# Designing a minibinder against a YtkA-like domain

The starting design was a 90-residue minibinder that lay edge to edge with a strand of its target, a YtkA-like domain-containing protein from a viral metagenome.

Target sequence: MANSYLKGQTIKIEGRFSENGTAVDPAIVYVRTLNPANVAVDHAYGALPNDVTKVAAGHYRYDLLLDVSGTWTYRVEGAGTHVTAMEGVVTAHAPAWALW

Starting design: SSKKRVYLQIVISNDDGEIKEFQGGASSMSEKTRKKWEEYMKEMQEKIEEAQEENNGKLTEEIIDKFMDEMEKKMDKLLDEDEKEEEEED

Predicted structure:
Amino acid sequence: MANSYLKGQTIKIEGRFSENGTAVDPAIVYVRTLNPANVAVDHAYGALPNDVTKVAAGHYRYDLLLDVSGTWTYRVEGAGTHVTAMEGVVTAHAPAWALW
Amino acid sequence: SSKKRVYLQIVISNDDGEIKEFQGGASSMSEKTRKKWEEYMKEMQEKIEEAQEENNGKLTEEIIDKFMDEMEKKMDKLLDEDEKEEEEED
């Protein structure tokens, strides 16, 4: 199952922004997550705890620990000078041994 | 006119470098361009899946960057075509 994940796995979420074929850095970059327990967290590039990193011009990374089983929602967002966003979902399954 | 449209692409991968998901889109696109992009993305998904199978489910960062660059170039071309059509309707 290509999109199947396990509770306890870390996934790498990378966003790349460009304009007219050239990498750009929005003034504000977020990775937002909503866990299966409805806990929403905003992860801003440049804000503590510095969990969004810039890999290169226009290229940002957030490592998401899937510490709750169920459906997670994520959103990568540029704001300010360059406005765009995309959302997605990932599903983390409980460990097989925990289902016994 | 020079219309600035921000392209964003997202890649989700595991610790081993296997691409699990990818997406791409511009901040605004015509319906025609959106449909062309969706068809292209289906083709690109097949190419990436084939490449991963040929490489034991893993792609190097260099290969991933090449795919992402190819996607960016396609989007840029589609957005240029969209801009030209708007000018012609005027």

The binder's first strand paired with the target backbone at K12, E14, R16 and S18, laying L8, I10 and I12 against a largely hydrophobic patch. Its second strand reached target Y5, Y74 and M86, and its second helix covered target R16 through G21.

All structures and binding changes here were computed, and none was confirmed by measurement. Each variant was built on the incumbent, the best design so far, and compared with it.

## 1. Positions 21, 64, 68 and 72

The swaps were E to H at position 21, I to Q at 64, M to E at 68 and E to Y at 72. This variant was predicted to bind far less strongly and was dropped. Binder E68 formed a salt bridge with target R16 but sat near the like charge of target E14. Binder Y72 found new contacts but gave up the hydrogen bond to target S18, and D65 lost its bridge to target R16.

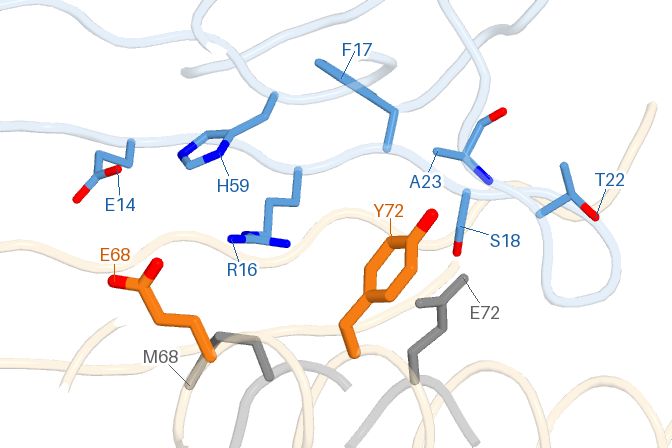
Binder E to Y at 72 and M to E at 68 near target E14, R16 and S18, with old side chains gray, new ones orange and target residues blue. In every panel, a dashed line is a polar contact in that particular model; only those that persist from model to model count as bonds in the text.

## 2. Positions 20, 23, 25 and 26

Swapping K to L at position 20, Q to L at 23, G to A at 25 and A to K at 26 left a much weaker predicted binder. Binder L23 still rested on target M86, but leucine could not replace glutamine's hydrogen bonds to target Y74 and the E87 backbone. That loss may have outweighed the new contact between binder A25 and target M86.

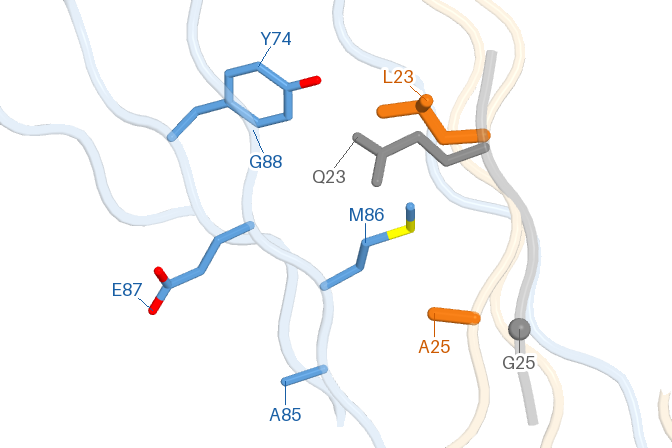
Binder Q to L at 23 and G to A at 25 near target Y74, M86 and E87.

## 3. Positions 10, 21 and 64

In this binder, I to H at position 10, E to L at 21 and I to Y at 64 sharply reduced predicted binding. The complex could not be modelled reliably. Binder I10 had nestled against target Y74, V76 and M86, a greasy setting that plausibly disfavored polar histidine.

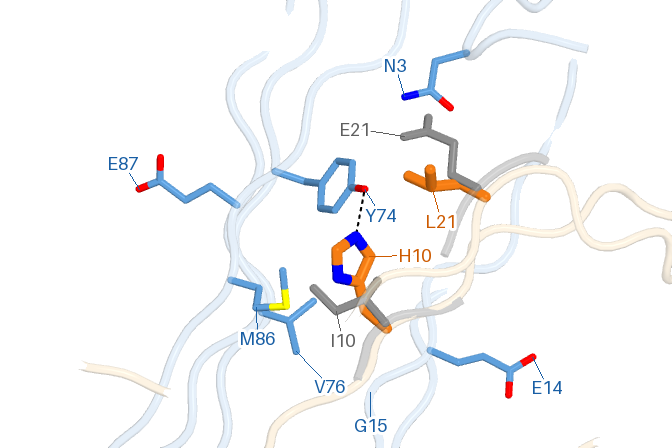
Binder I to H at 10 and E to L at 21 near target Y74, V76 and M86.

## 4. Positions 20, 21, 23 and 26

The variant with K to M at position 20, E to K at 21, Q to F at 23 and A to L at 26 was expected to bind less strongly. Binder M20 added contact with target N3, and K21 reached the target V89 backbone. Binder F23 leaned on target Y74 and M86, but glutamine's hydrogen bonds were again missing. The starting design remained the incumbent.

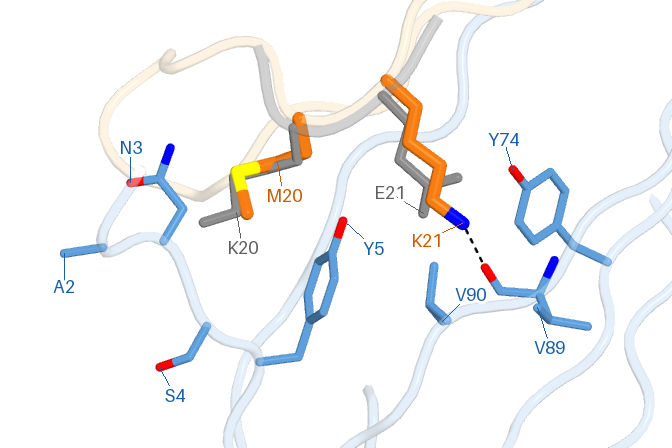
Binder K to M at 20 and E to K at 21 near target N3, Y5 and V89.

## 5. Positions 65, 68 and 76

Swapping D to N at position 65, M to F at 68 and D to Q at 76 gave a stronger predicted binder, which became the incumbent. Binder Q76, longer than aspartate and able to donate hydrogen bonds, engaged the backbone of target N20 and G21. This may have paid for N65 trading a salt bridge with target R16 for a hydrogen bond, and for F68 only grazing that arginine.

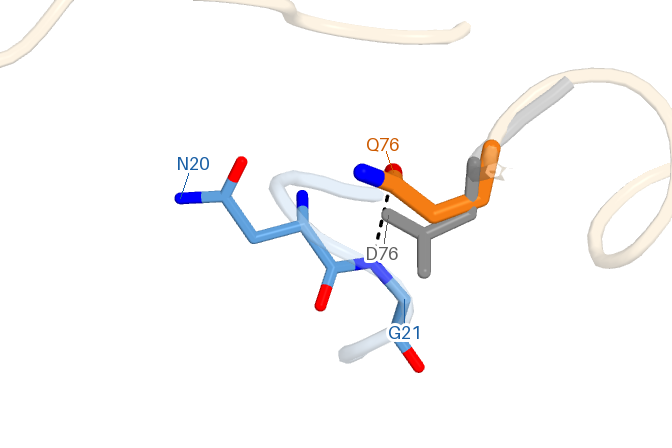
Binder D to Q at 76 beside target N20 and G21.

## 6. Positions 12, 15 and 27

Together, I to V at position 12, D to K at 15 and S to V at 27 did not appreciably alter predicted binding, so the incumbent stayed. Binder V12, though smaller, still met target I11 and Y74. Binder K15 remained marginal to target T10, while V27 settled on target T84.

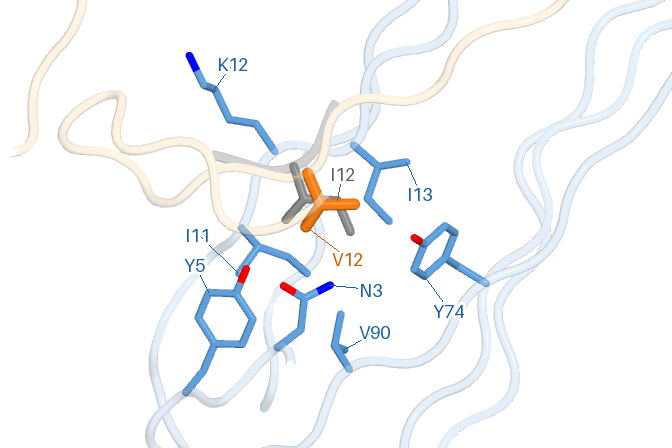
Binder I to V at 12 near target I11 and Y74.

## 7. Positions 8, 20 and 65

The variant with L to P at position 8, K to T at 20 and N to K at 65 was predicted to bind far less strongly. No dependable binding geometry emerged. Proline was the likeliest cause: it lacks a backbone NH, distorts strands, and displaced a leucine seated among target F17, V76 and M86.

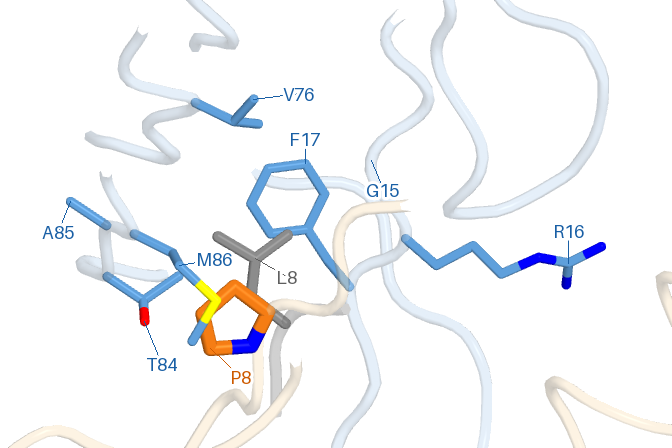
Binder L to P at 8 near target F17, V76 and M86.

## 8. Positions 12, 15 and 27

Swapping I to M at position 12, D to M at 15 and S to G at 27 left a weaker predicted binder. Binder M12 extended to target V90 and M15 met target T10, but I10 and Q23 lost their hold on target Y74. The longer residue at 12 may have disturbed its neighbors around that tyrosine.

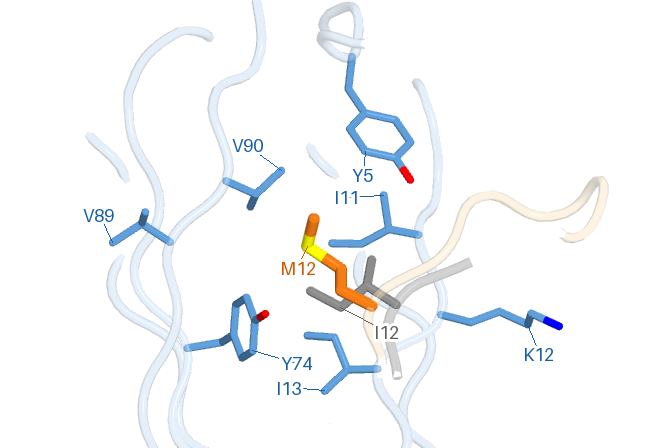
Binder I to M at 12 near target I11, Y74 and V90.

## 9. Positions 4, 6, 9 and 20

In this binder, K to R at position 4, V to N at 6, Q to V at 9 and K to T at 20 boosted predicted binding, and all were carried forward. Binder R4 and N6 both met target E19, and T20 hydrogen-bonded to target Y5. Binder V9 kept the backbone pairing with target R16, and valine's preference for strands may have steadied it. No swap could be credited alone.

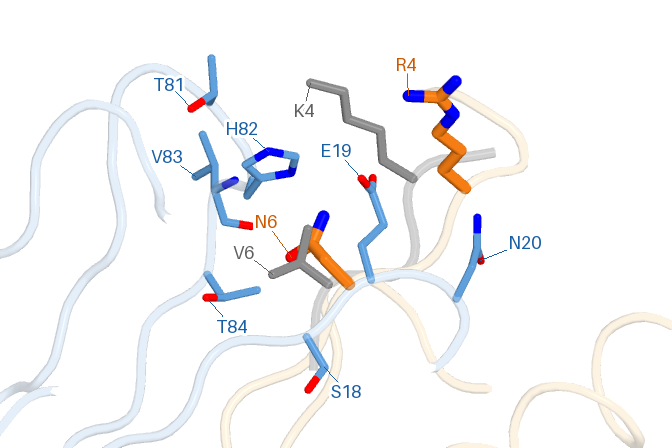
Binder V to N at 6 and K to R at 4 near target E19, H82 and T84.

## 10. Positions 15, 21 and 45

The variant with D to E at position 15, E to Q at 21 and Q to E at 45 was predicted to bind more strongly and became the incumbent. Binder E15 stayed on target T10. Binder Q21 kept a hydrogen bond to target Y74 and added one to the V89 backbone, as an amide can both donate and accept. On the binder's first helix, E45 and E49 gained hydrogen bonds to the backbone of target M1.

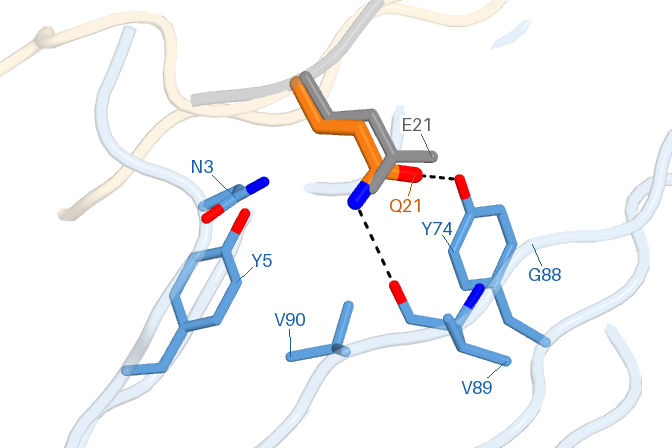
Binder E to Q at 21 near target Y74 and V89.

## 11. Positions 11, 12 and 31

Swapping V to I at position 11, I to V at 12 and E to K at 31 left an about equally good predicted binder, and the incumbent stood. Binder I11 preserved the backbone pairing with target E14, V12 retained its hydrophobic partners, and position 31 stayed clear of the target.

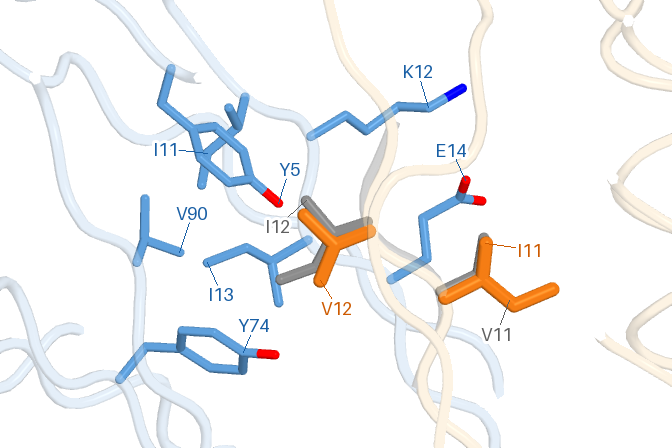
Binder I to V at 12 and V to I at 11 near target I11, I13, E14 and Y74.

## 12. Positions 22, 25, 45 and 72

Here, F to D at position 22, G to I at 25, E to K at 45 and E to D at 72 greatly reduced predicted binding. Binder D22 abandoned target M1, and the hydrogen bonds from 45 and 49 to that residue vanished. The shorter binder D72 kept the salt bridge with target R16 but no longer lay along it. Both losses plausibly contributed.

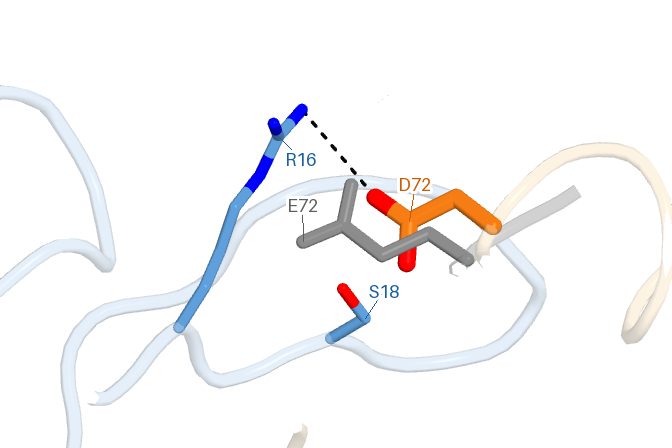
Binder E to D at 72 near target R16 and S18.

## 13. Positions 22, 23, 25 and 68

The variant with F to Y at position 22, Q to E at 23, G to S at 25 and F to W at 68 was expected to bind less strongly. Binder Y22 stayed on target M1, and W68 added contact with target G15. Binder E23, despite matching glutamine's shape, lost the hydrogen bonds to target Y74 and E87, suggesting that the amide mattered.

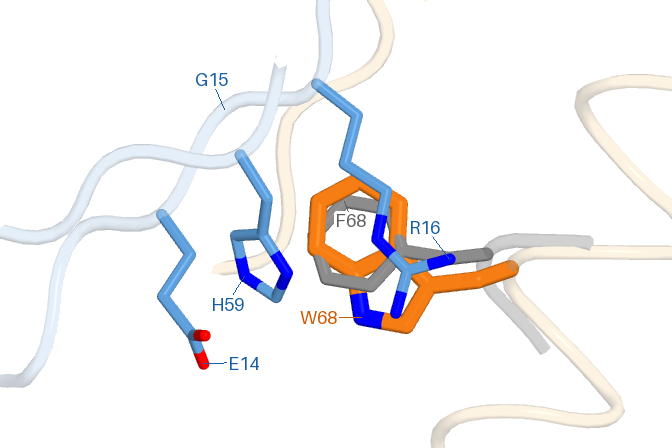
Binder F to W at 68 near target E14, G15 and R16.

## 14. Positions 27, 45, 49 and 64

Swapping S to G at position 27, E to M at 45, E to R at 49 and I to L at 64 left a far weaker predicted binder. None of the new residues held a lasting target contact. The glutamates had gripped target M1, perhaps because carboxylates suit the backbone NH and positive charge of a chain's beginning.

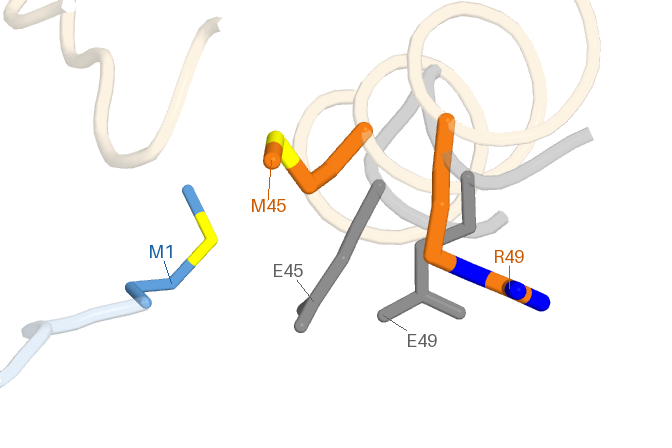
Binder E to M at 45 and E to R at 49 near target M1.

## 15. Positions 4, 6, 9 and 49

In this binder, R to Y at position 4, N to D at 6, V to A at 9 and E to S at 49 reduced predicted binding. Binder D6 hydrogen-bonded to target H82 but brought a like charge close to target E19. Binder S49 hardly reached target M1, and R5 lost its backbone pairing with target N20. These costs may have exceeded the gain from Y4 lying against target E19 and N20.

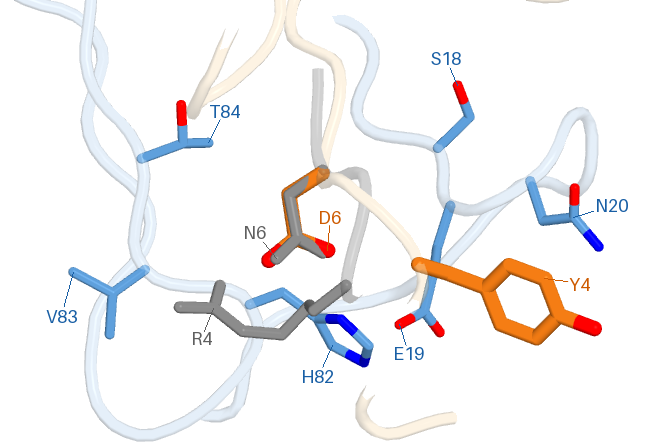
Binder N to D at 6 and R to Y at 4 near target E19, N20 and H82.

## 16. Positions 6, 48 and 69

The variant with N to R at position 6, I to H at 48 and D to E at 69 was predicted to bind far less strongly. Binder R6 traded target T84 for V83. The likelier damage lay elsewhere: binder H48 left target M1, E49 lost its hydrogen bond there, and E69 failed to keep aspartate's salt bridge with target R16.

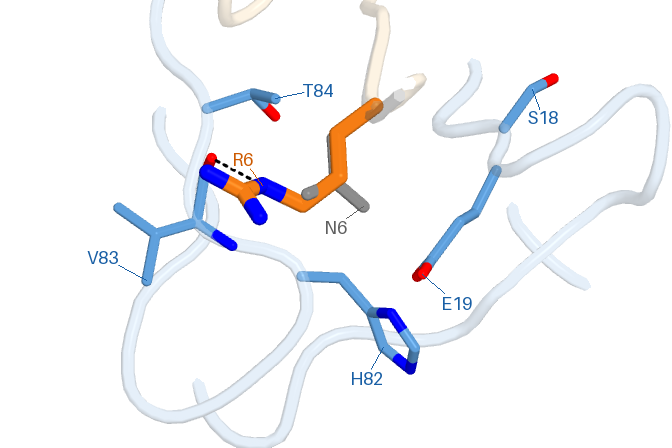
Binder N to R at 6 near target E19, H82 and V83.

## 17. Positions 5, 8 and 27

Swapping R to L at position 5, L to V at 8 and S to V at 27 left a weaker predicted binder. Binder L5 kept the backbone pairing with target N20, and V27 had been tolerated in variant 6. Suspicion therefore fell on the shorter V8, which no longer reached target G15, V76 or M86.

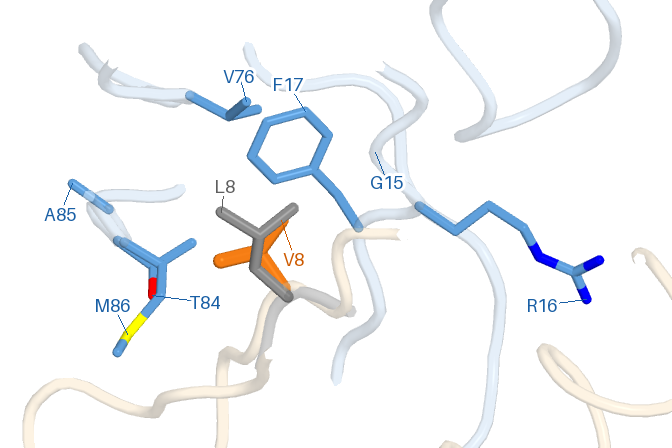
Binder L to V at 8 near target G15, F17, V76 and M86.

## What this target wants from a binder

The best design was variant 10, which also carried the swaps of variants 5 and 9. It was predicted to bind far better than the start, with a confidently modelled interface.

Final design: SSKRRNYLVIVISNEDGEITQFQGGASSMSEKTRKKWEEYMKEMEEKIEEAQEENNGKLTEEIINKFFDEMEKKMQKLLDEDEKEEEEED

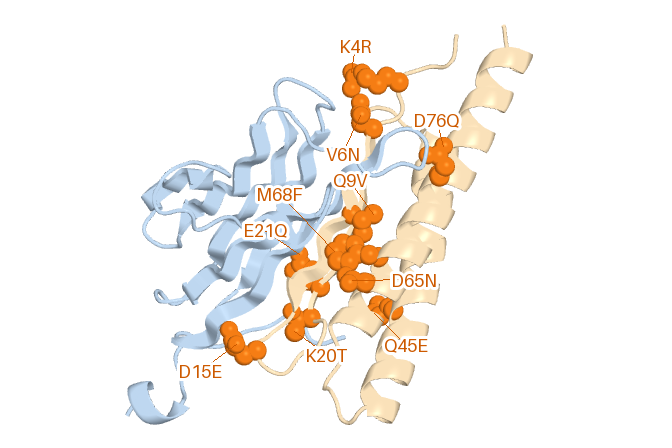
The whole final complex, with the target pale blue, the binder pale orange and side chains that differ from the start as orange spheres.

Because swaps came in groups, preferences at single positions remain inferences. The predictions favor an unbroken binder strand paired along target K12 to N20, with leucine at 8, isoleucine at 10 and isoleucine or valine at 12 covering the hydrophobic patch.

Around that core, they favor neutral hydrogen-bonding side chains on the binder: glutamine at 21 and 23 by target Y74, glutamine at 76 by target G21, threonine at 20 by target Y5, and asparagine at 6 by target E19. Target R16 suits binder F68 with acidic D69 and E72. Target M1 suits hydrophobic F22 and I48 with glutamates at 45 and 49, although that site could differ if the target chain extends further in the full protein.

The predictions argue against proline or a smaller residue at binder position 8, histidine at 10, replacing Q23, putting acids beside target E14 or E19, and loosening the hold on target M1.